Engineer: An arginine stands beside a glycine on a helix of our target, the sulfur reduction protein DsrE from Paenibacillus, with leucines, a histidine and a phenylalanine nearby. The binder is a nanobody, numbered sequentially along its chain.

The target sequence is: MKKIAIIVHASEAELGRALHSLLYAKELHEAGHEVKVFFDGAGTVWVKKFEDPASDFNPLYKAVKNLGLIAGVCEYCAHAFGVKDEVRASGLTTIGERDGHLSVAQFIADDYQIMTL

The starting nanobody is: QVQLVESGGGSVQAGGSLRLSCAASGNVRSLYVMGWFRQGPGKEREGVASILLKYDLPYYTDSVKGRFTISQDNAKNTIYLQMNSLKPEDTAMYFCAGARDIDAIGLKPEDYDYWGRGTQVTVSS

How do they meet?

Analyst: Every structure and outcome here is computed by prediction, and none is measured. That arginine, R17, forms a salt bridge with the binder's D103 in CDR3, whose neighbors I102 and I105 rest on the same target helix. CDR2 covers the target's L15, H20, L23, D56 and F57, while framework residue K65 pairs with D56.

Engineer: What happens with D101S/I102S/K108R in CDR3?

Analyst: I102 sits against the target's G16, R17 and H20, while D101 grazes R17 and K108 grazes A13. The modelled interface deteriorates. S102 only skims its partners, S101 has no stable contact, and R108 still grazes A13. The D103 salt bridge disappears, as does the binder's Y59 contact with target L15. Serine probably fills the space over glycine poorly, though the swaps are not separated.

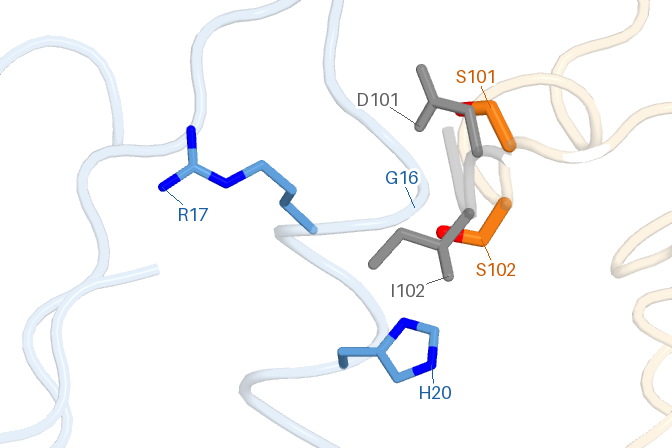
I102S and D101S beside target G16, R17 and H20, with old side chains gray, new ones orange and target residues blue. Only one of the repeated predictions is pictured each time, with dashes for its possible hydrogen bonds; the discussion ignores those that don't recur across predictions.

Engineer: How about I102P/I105F?

Analyst: Both isoleucines lie on the target helix, I102 at G16, R17 and H20, and I105 at L15 and L19. The modelled interface deteriorates sharply, and the nanobody has no reliable placement. Proline may distort the loop, or phenylalanine may be too bulky beside the leucines.

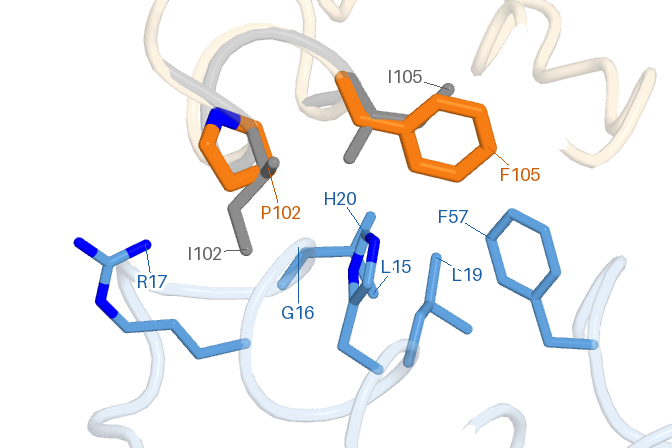
I105F and I102P overlaid on the incumbent's pose, near target L15, G16, R17, L19 and H20.

Engineer: In CDR2, what does Y55F/Y59K do?

Analyst: Y55 leans on the target's L23, and Y59 on L15, D56 and F57. There is a large deterioration in the modelled interface. One swap removes a hydroxyl and the other trades a ring for a flexible, charged chain, but without a dependable pose the contacts cannot explain the loss.

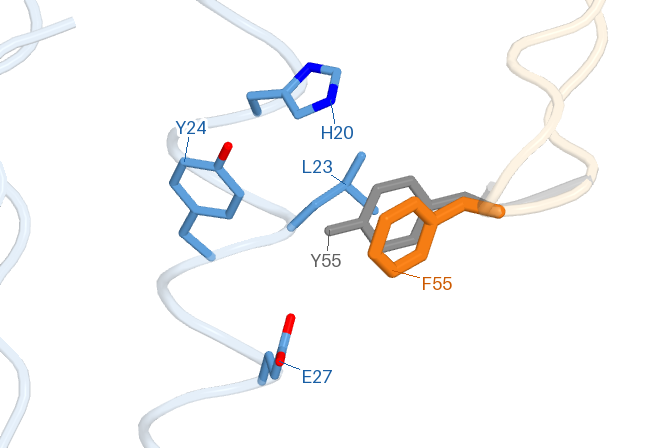
Y55F overlaid on the incumbent's pose, near target H20, L23, Y24 and E27.

Engineer: And Y55T/D103L?

Analyst: Y55 touches target L23. Besides its salt bridge, D103 hydrogen bonds to the backbone of G16 and R17, although it lies near the target's similarly charged E14. The modelled interface deteriorates badly, leaving the docking uncertain. Leucine can make neither polar interaction, which plausibly outweighs any relief from repulsion. The shorter threonine may contribute too.

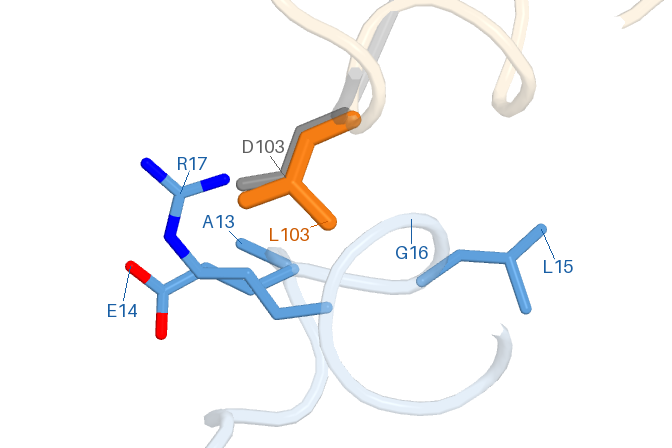
D103L on the incumbent's pose, with target residues A13 through R17.

Engineer: What comes of D101S/I102D?

Analyst: D101 only brushes target R17, whereas I102 covers G16, R17 and H20. This variant's modelled interface deteriorates greatly, with no trustworthy arrangement. An acid near arginine might look attractive, but burying a charge where a hydrocarbon sat is probably costly.

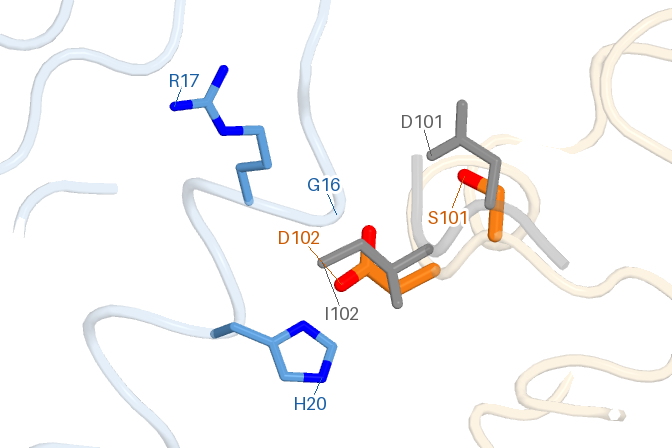
I102D and D101S beside target G16, R17 and H20.

Engineer: Where does L52A/Y59N lead?

Analyst: L52 rests against the target's H20, and Y59 spans L15, D56 and F57. The modelled interface deteriorates steeply, and no clear binding mode emerges. Both replacements are smaller, so CDR2 may lose too much packing surface.

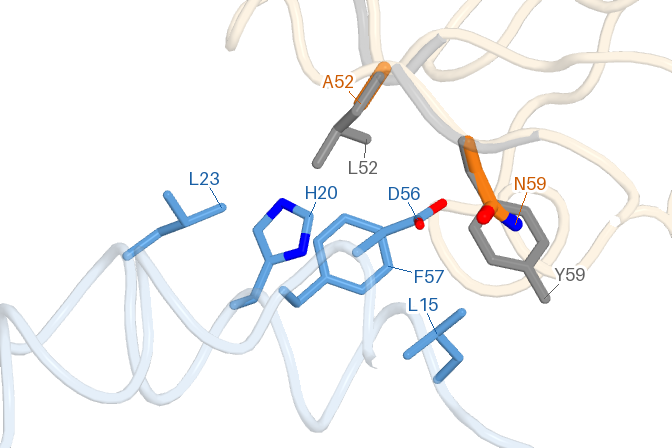
Y59N and L52A on the incumbent's pose, near target L15, H20, D56 and F57.

Engineer: Suppose the swaps are L57Y/I102E.

Analyst: The binder's L57 meets the target's F57, and I102 lies over G16, R17 and H20. Severe deterioration of the modelled interface follows, with the pose unresolved. Glutamate reaches farther than aspartate but presumably carries the same burial cost. Tyrosine could also crowd the target's phenylalanine.

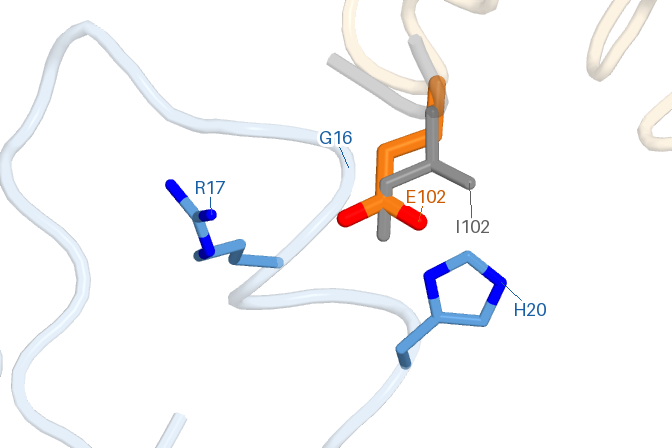
I102E beside target G16, R17 and H20.

Engineer: How does Y55M/G106L fare?

Analyst: Y55 contacts target L23, and G106 in CDR3 just reaches L15. The modelled interface deteriorates heavily, and the chains find no convincing fit. Leucine may need more room than the glycine leaves, or methionine may substitute poorly for a flat ring.

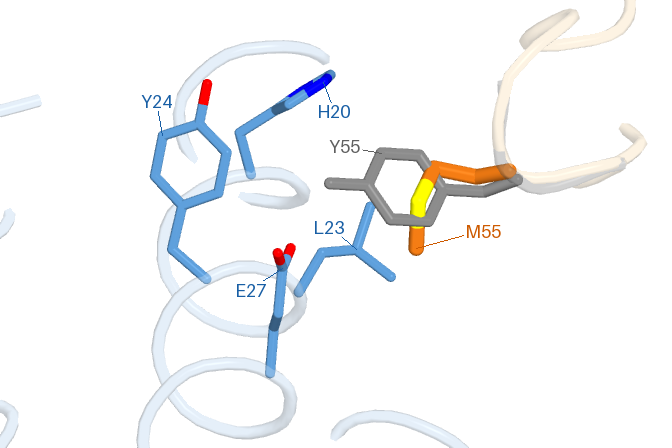
Y55M on the incumbent's pose, with target H20, L23, Y24 and E27.

Engineer: What about Y59R/D101S/I102P?

Analyst: On the target, Y59 touches L15, D56 and F57, D101 skims R17, and I102 covers G16, R17 and H20. Again the modelled interface deteriorates sharply, without a reliable pose. Every replacement of I102 so far accompanies a loss, which suggests it matters, although it never changes alone.

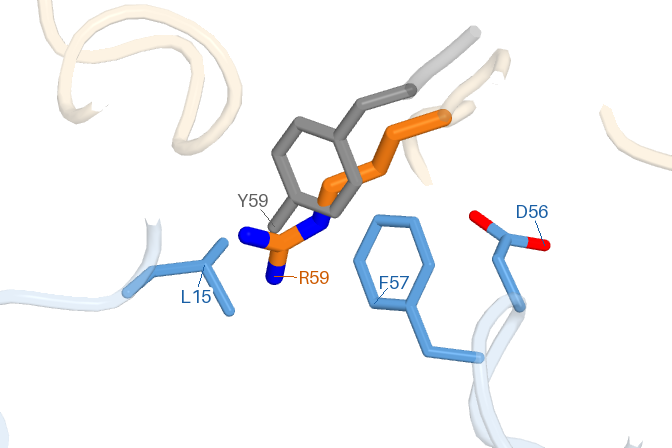
Y59R beside target L15, D56 and F57.

Engineer: And A99S/K108R, both in CDR3?

Analyst: A99 has no lasting contact with the target, and K108 lightly touches its A13. The modelled interface improves, making this variant the incumbent, with both swaps carried forward. S99 still makes no stable contact and R108 only grazes A13, so the contacts do not explain the gain.

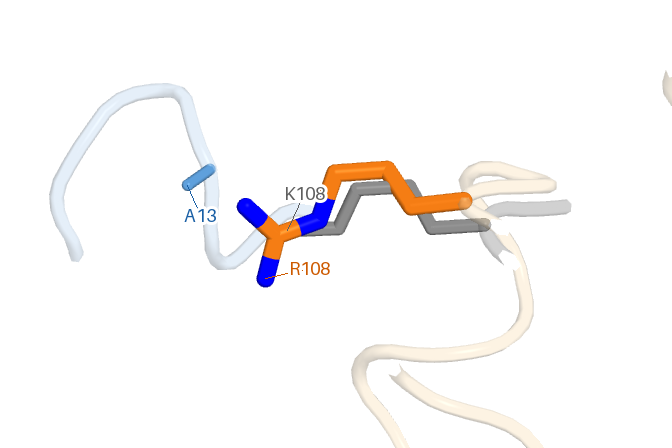
K108R beside target A13.

Engineer: From there, what does Y32K/Y55H/G106A do?

Analyst: Y32 in CDR1 has no steady partner. In the incumbent, Y55 lies against target H20 and L23, and G106 brushes L15. Here the modelled interface improves, and all three swaps are kept. H55 retains both contacts, A106 settles against L15, and R108 gains a hydrogen bond to the target's A13 backbone, while K32 stays unengaged. Alanine's methyl group may fill a small gap, with histidine preserving a ring at 55, but the credit cannot be divided.

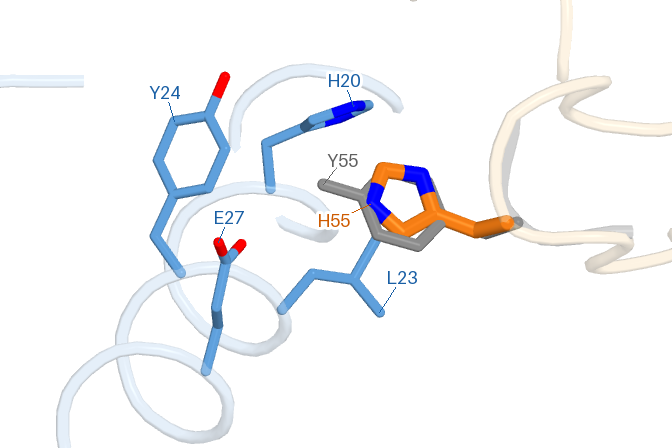
Y55H beside target H20, L23, Y24 and E27.

Engineer: What follows from L52N/Y59R?

Analyst: L52 rests on target H20, and Y59 now on D56 and F57. The modelled interface deteriorates by a wide margin. N52 does hydrogen bond to H20, and R59 lies against L15 and F57, but the binder's I105 loses its contact with target L19. A new hydrogen bond need not repay lost nonpolar packing, which may be the trouble here.

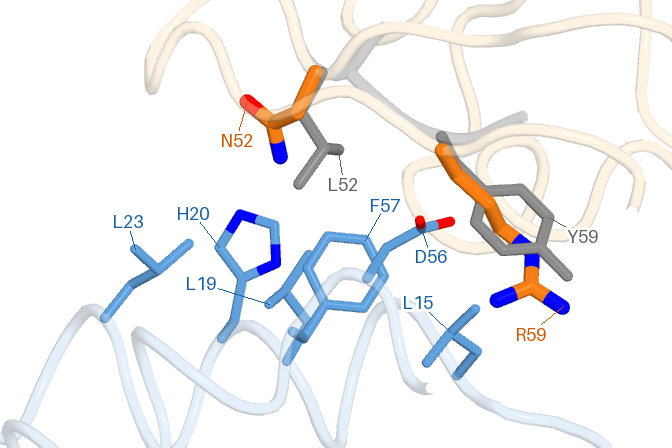
Y59R and L52N among target L15, L19, H20, D56 and F57.

Engineer: How about L52I/L57P?

Analyst: L52 touches the target's H20, and the binder's L57 now reaches target L19 as well as F57. The result is a greatly deteriorated modelled interface with no settled placement. Proline restricts the backbone and isoleucine branches closer to it than leucine does, so either could upset the fit of CDR2 despite being nonpolar.

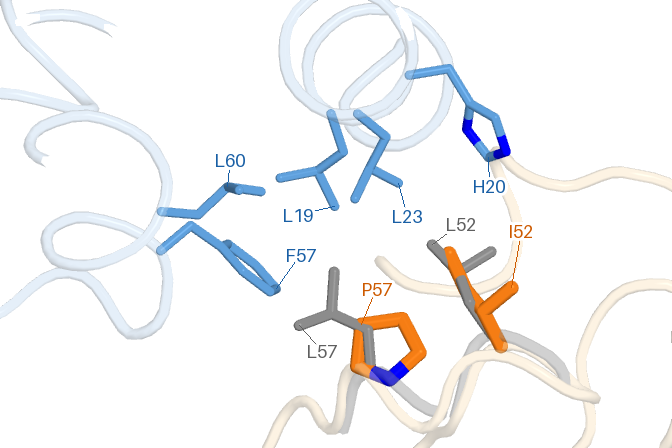
L57P and L52I on the incumbent's pose, near target L19, H20, L23 and F57.

Engineer: What do the predictions say of Y59H/A106Y?

Analyst: Y59 contacts target D56 and F57, while A106 sits against L15. The modelled interface deteriorates severely, and the docking is uncertain. Together with the variant containing G106L, this suggests little room at 106, although both have an accompanying swap.

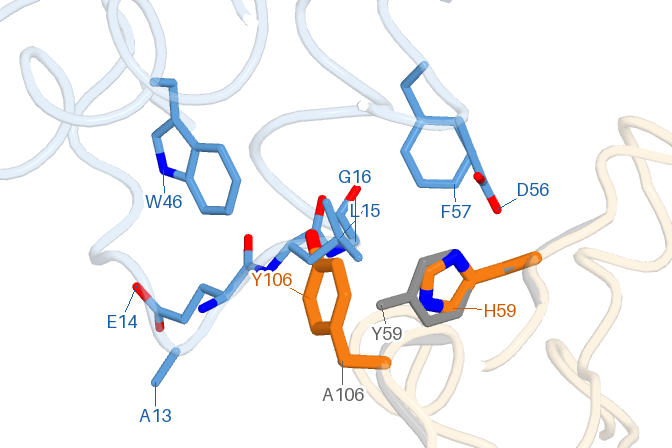
A106Y and Y59H on the incumbent's pose, near target L15, W46, D56 and F57.

Engineer: And P58R/Y59K?

Analyst: P58 in CDR2 skims the target's D56 and F57, and Y59 lies against both. With this pair the modelled interface improves, giving a new incumbent. R58 still only skims them, K59 keeps the F57 contact, and the binder's L57 gains target L23. Removing proline may let the loop adjust, and positive charge may suit the acidic D56, though neither new residue forms a salt bridge. Y59K also appears in the large loss with Y55F, so how a variant carrying it fares depends on the other residues.

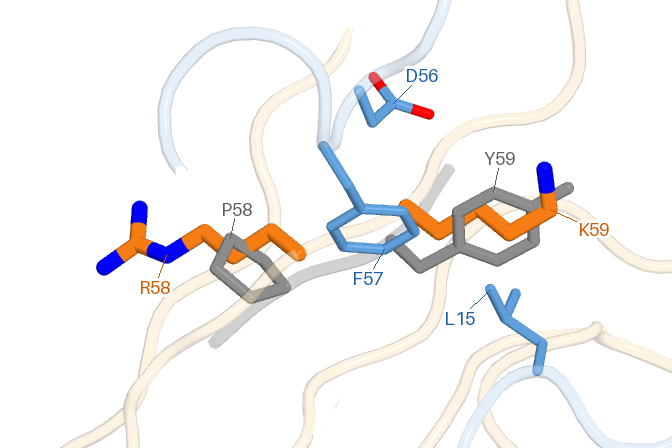
Y59K and P58R beside target L15, D56 and F57.

Engineer: On that background, what about R58Q/I105D?

Analyst: R58 has only glancing contact with target D56 and F57, while I105 nestles against L15 and L19. The modelled interface deteriorates drastically, with no credible pose. Aspartate is the likelier cause, since two leucines offer nothing to compensate a buried charge.

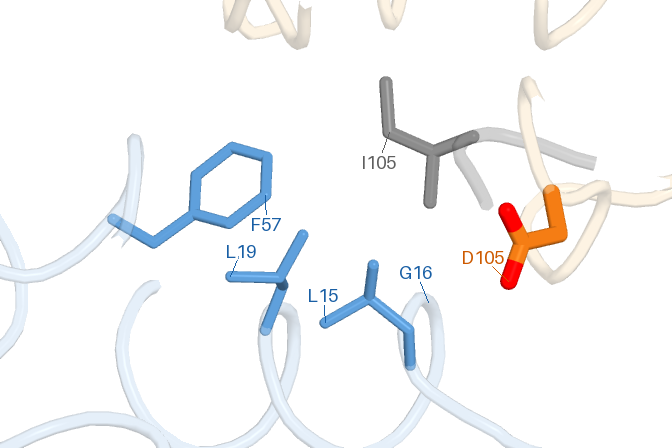
I105D on the incumbent's pose, with target L15, G16, L19 and F57.

Engineer: How does L52V/R58N turn out?

Analyst: L52 leans on target H20, and R58 brushes D56 and F57. A steep deterioration of the modelled interface leaves the nanobody's position unresolved. Valine may be too short to reach the histidine, though a contribution from N58 cannot be excluded.

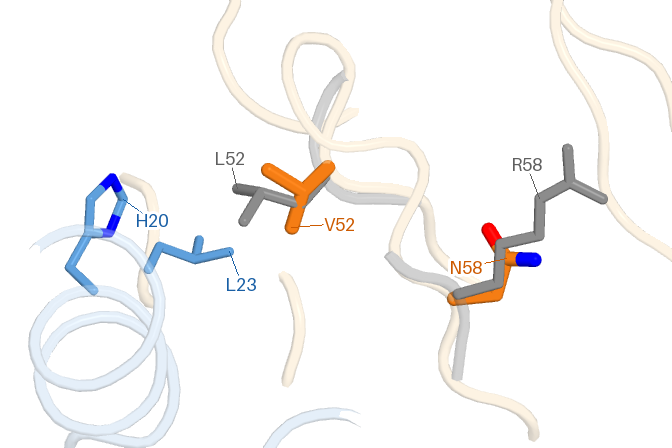
R58N and L52V, with target H20 and L23.

Engineer: Which design is best overall?

Analyst: It is the incumbent carrying Y32K/Y55H/P58R/Y59K/A99S/G106A/K108R. Its modelled interface is greatly improved over the start and is predicted with confidence.

Its sequence is: QVQLVESGGGSVQAGGSLRLSCAASGNVRSLKVMGWFRQGPGKEREGVASILLKHDLRKYTDSVKGRFTISQDNAKNTIYLQMNSLKPEDTAMYFCAGSRDIDAIALRPEDYDYWGRGTQVTVSS

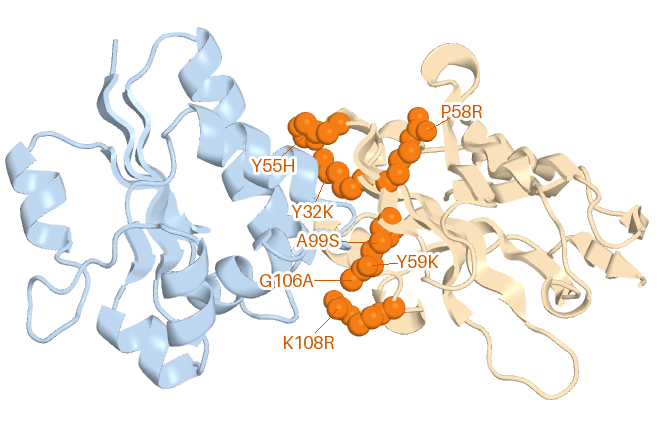
The whole final complex, with the target pale blue, the binder pale orange and side chains that differ from the start as orange spheres.

Engineer: What does this target want from a binder?

Analyst: The predictions favor nonpolar packing along its helix, with polar anchors at the edges. In CDR3, that means isoleucine at 102 over target G16, R17 and H20, isoleucine at 105 against L15 and L19, and a small alanine at 106 beside L15. Aspartate at 103 pairs with target R17 and hydrogen bonds to the backbone of G16 and R17, while arginine at 108 reaches the A13 backbone.

In CDR2, they favor leucine at 52 on target H20, a ring such as histidine at 55 on L23, and leucine at 57 across L19, L23 and F57. Lysine at 59 suits target F57 when it arrives with arginine at 58. From the framework, Y60 makes a backbone hydrogen bond to target D56, and K65 pairs with that same acid and hydrogen bonds to the target's A54 backbone.

The predictions disfavor variants with serine, proline or an acid at 102, leucine at 103, aspartate or phenylalanine at 105, bulk at 106, or replacements of the leucines at 52 and 57. Because the swaps always come in groups, each of these preferences is an inference about predicted binding.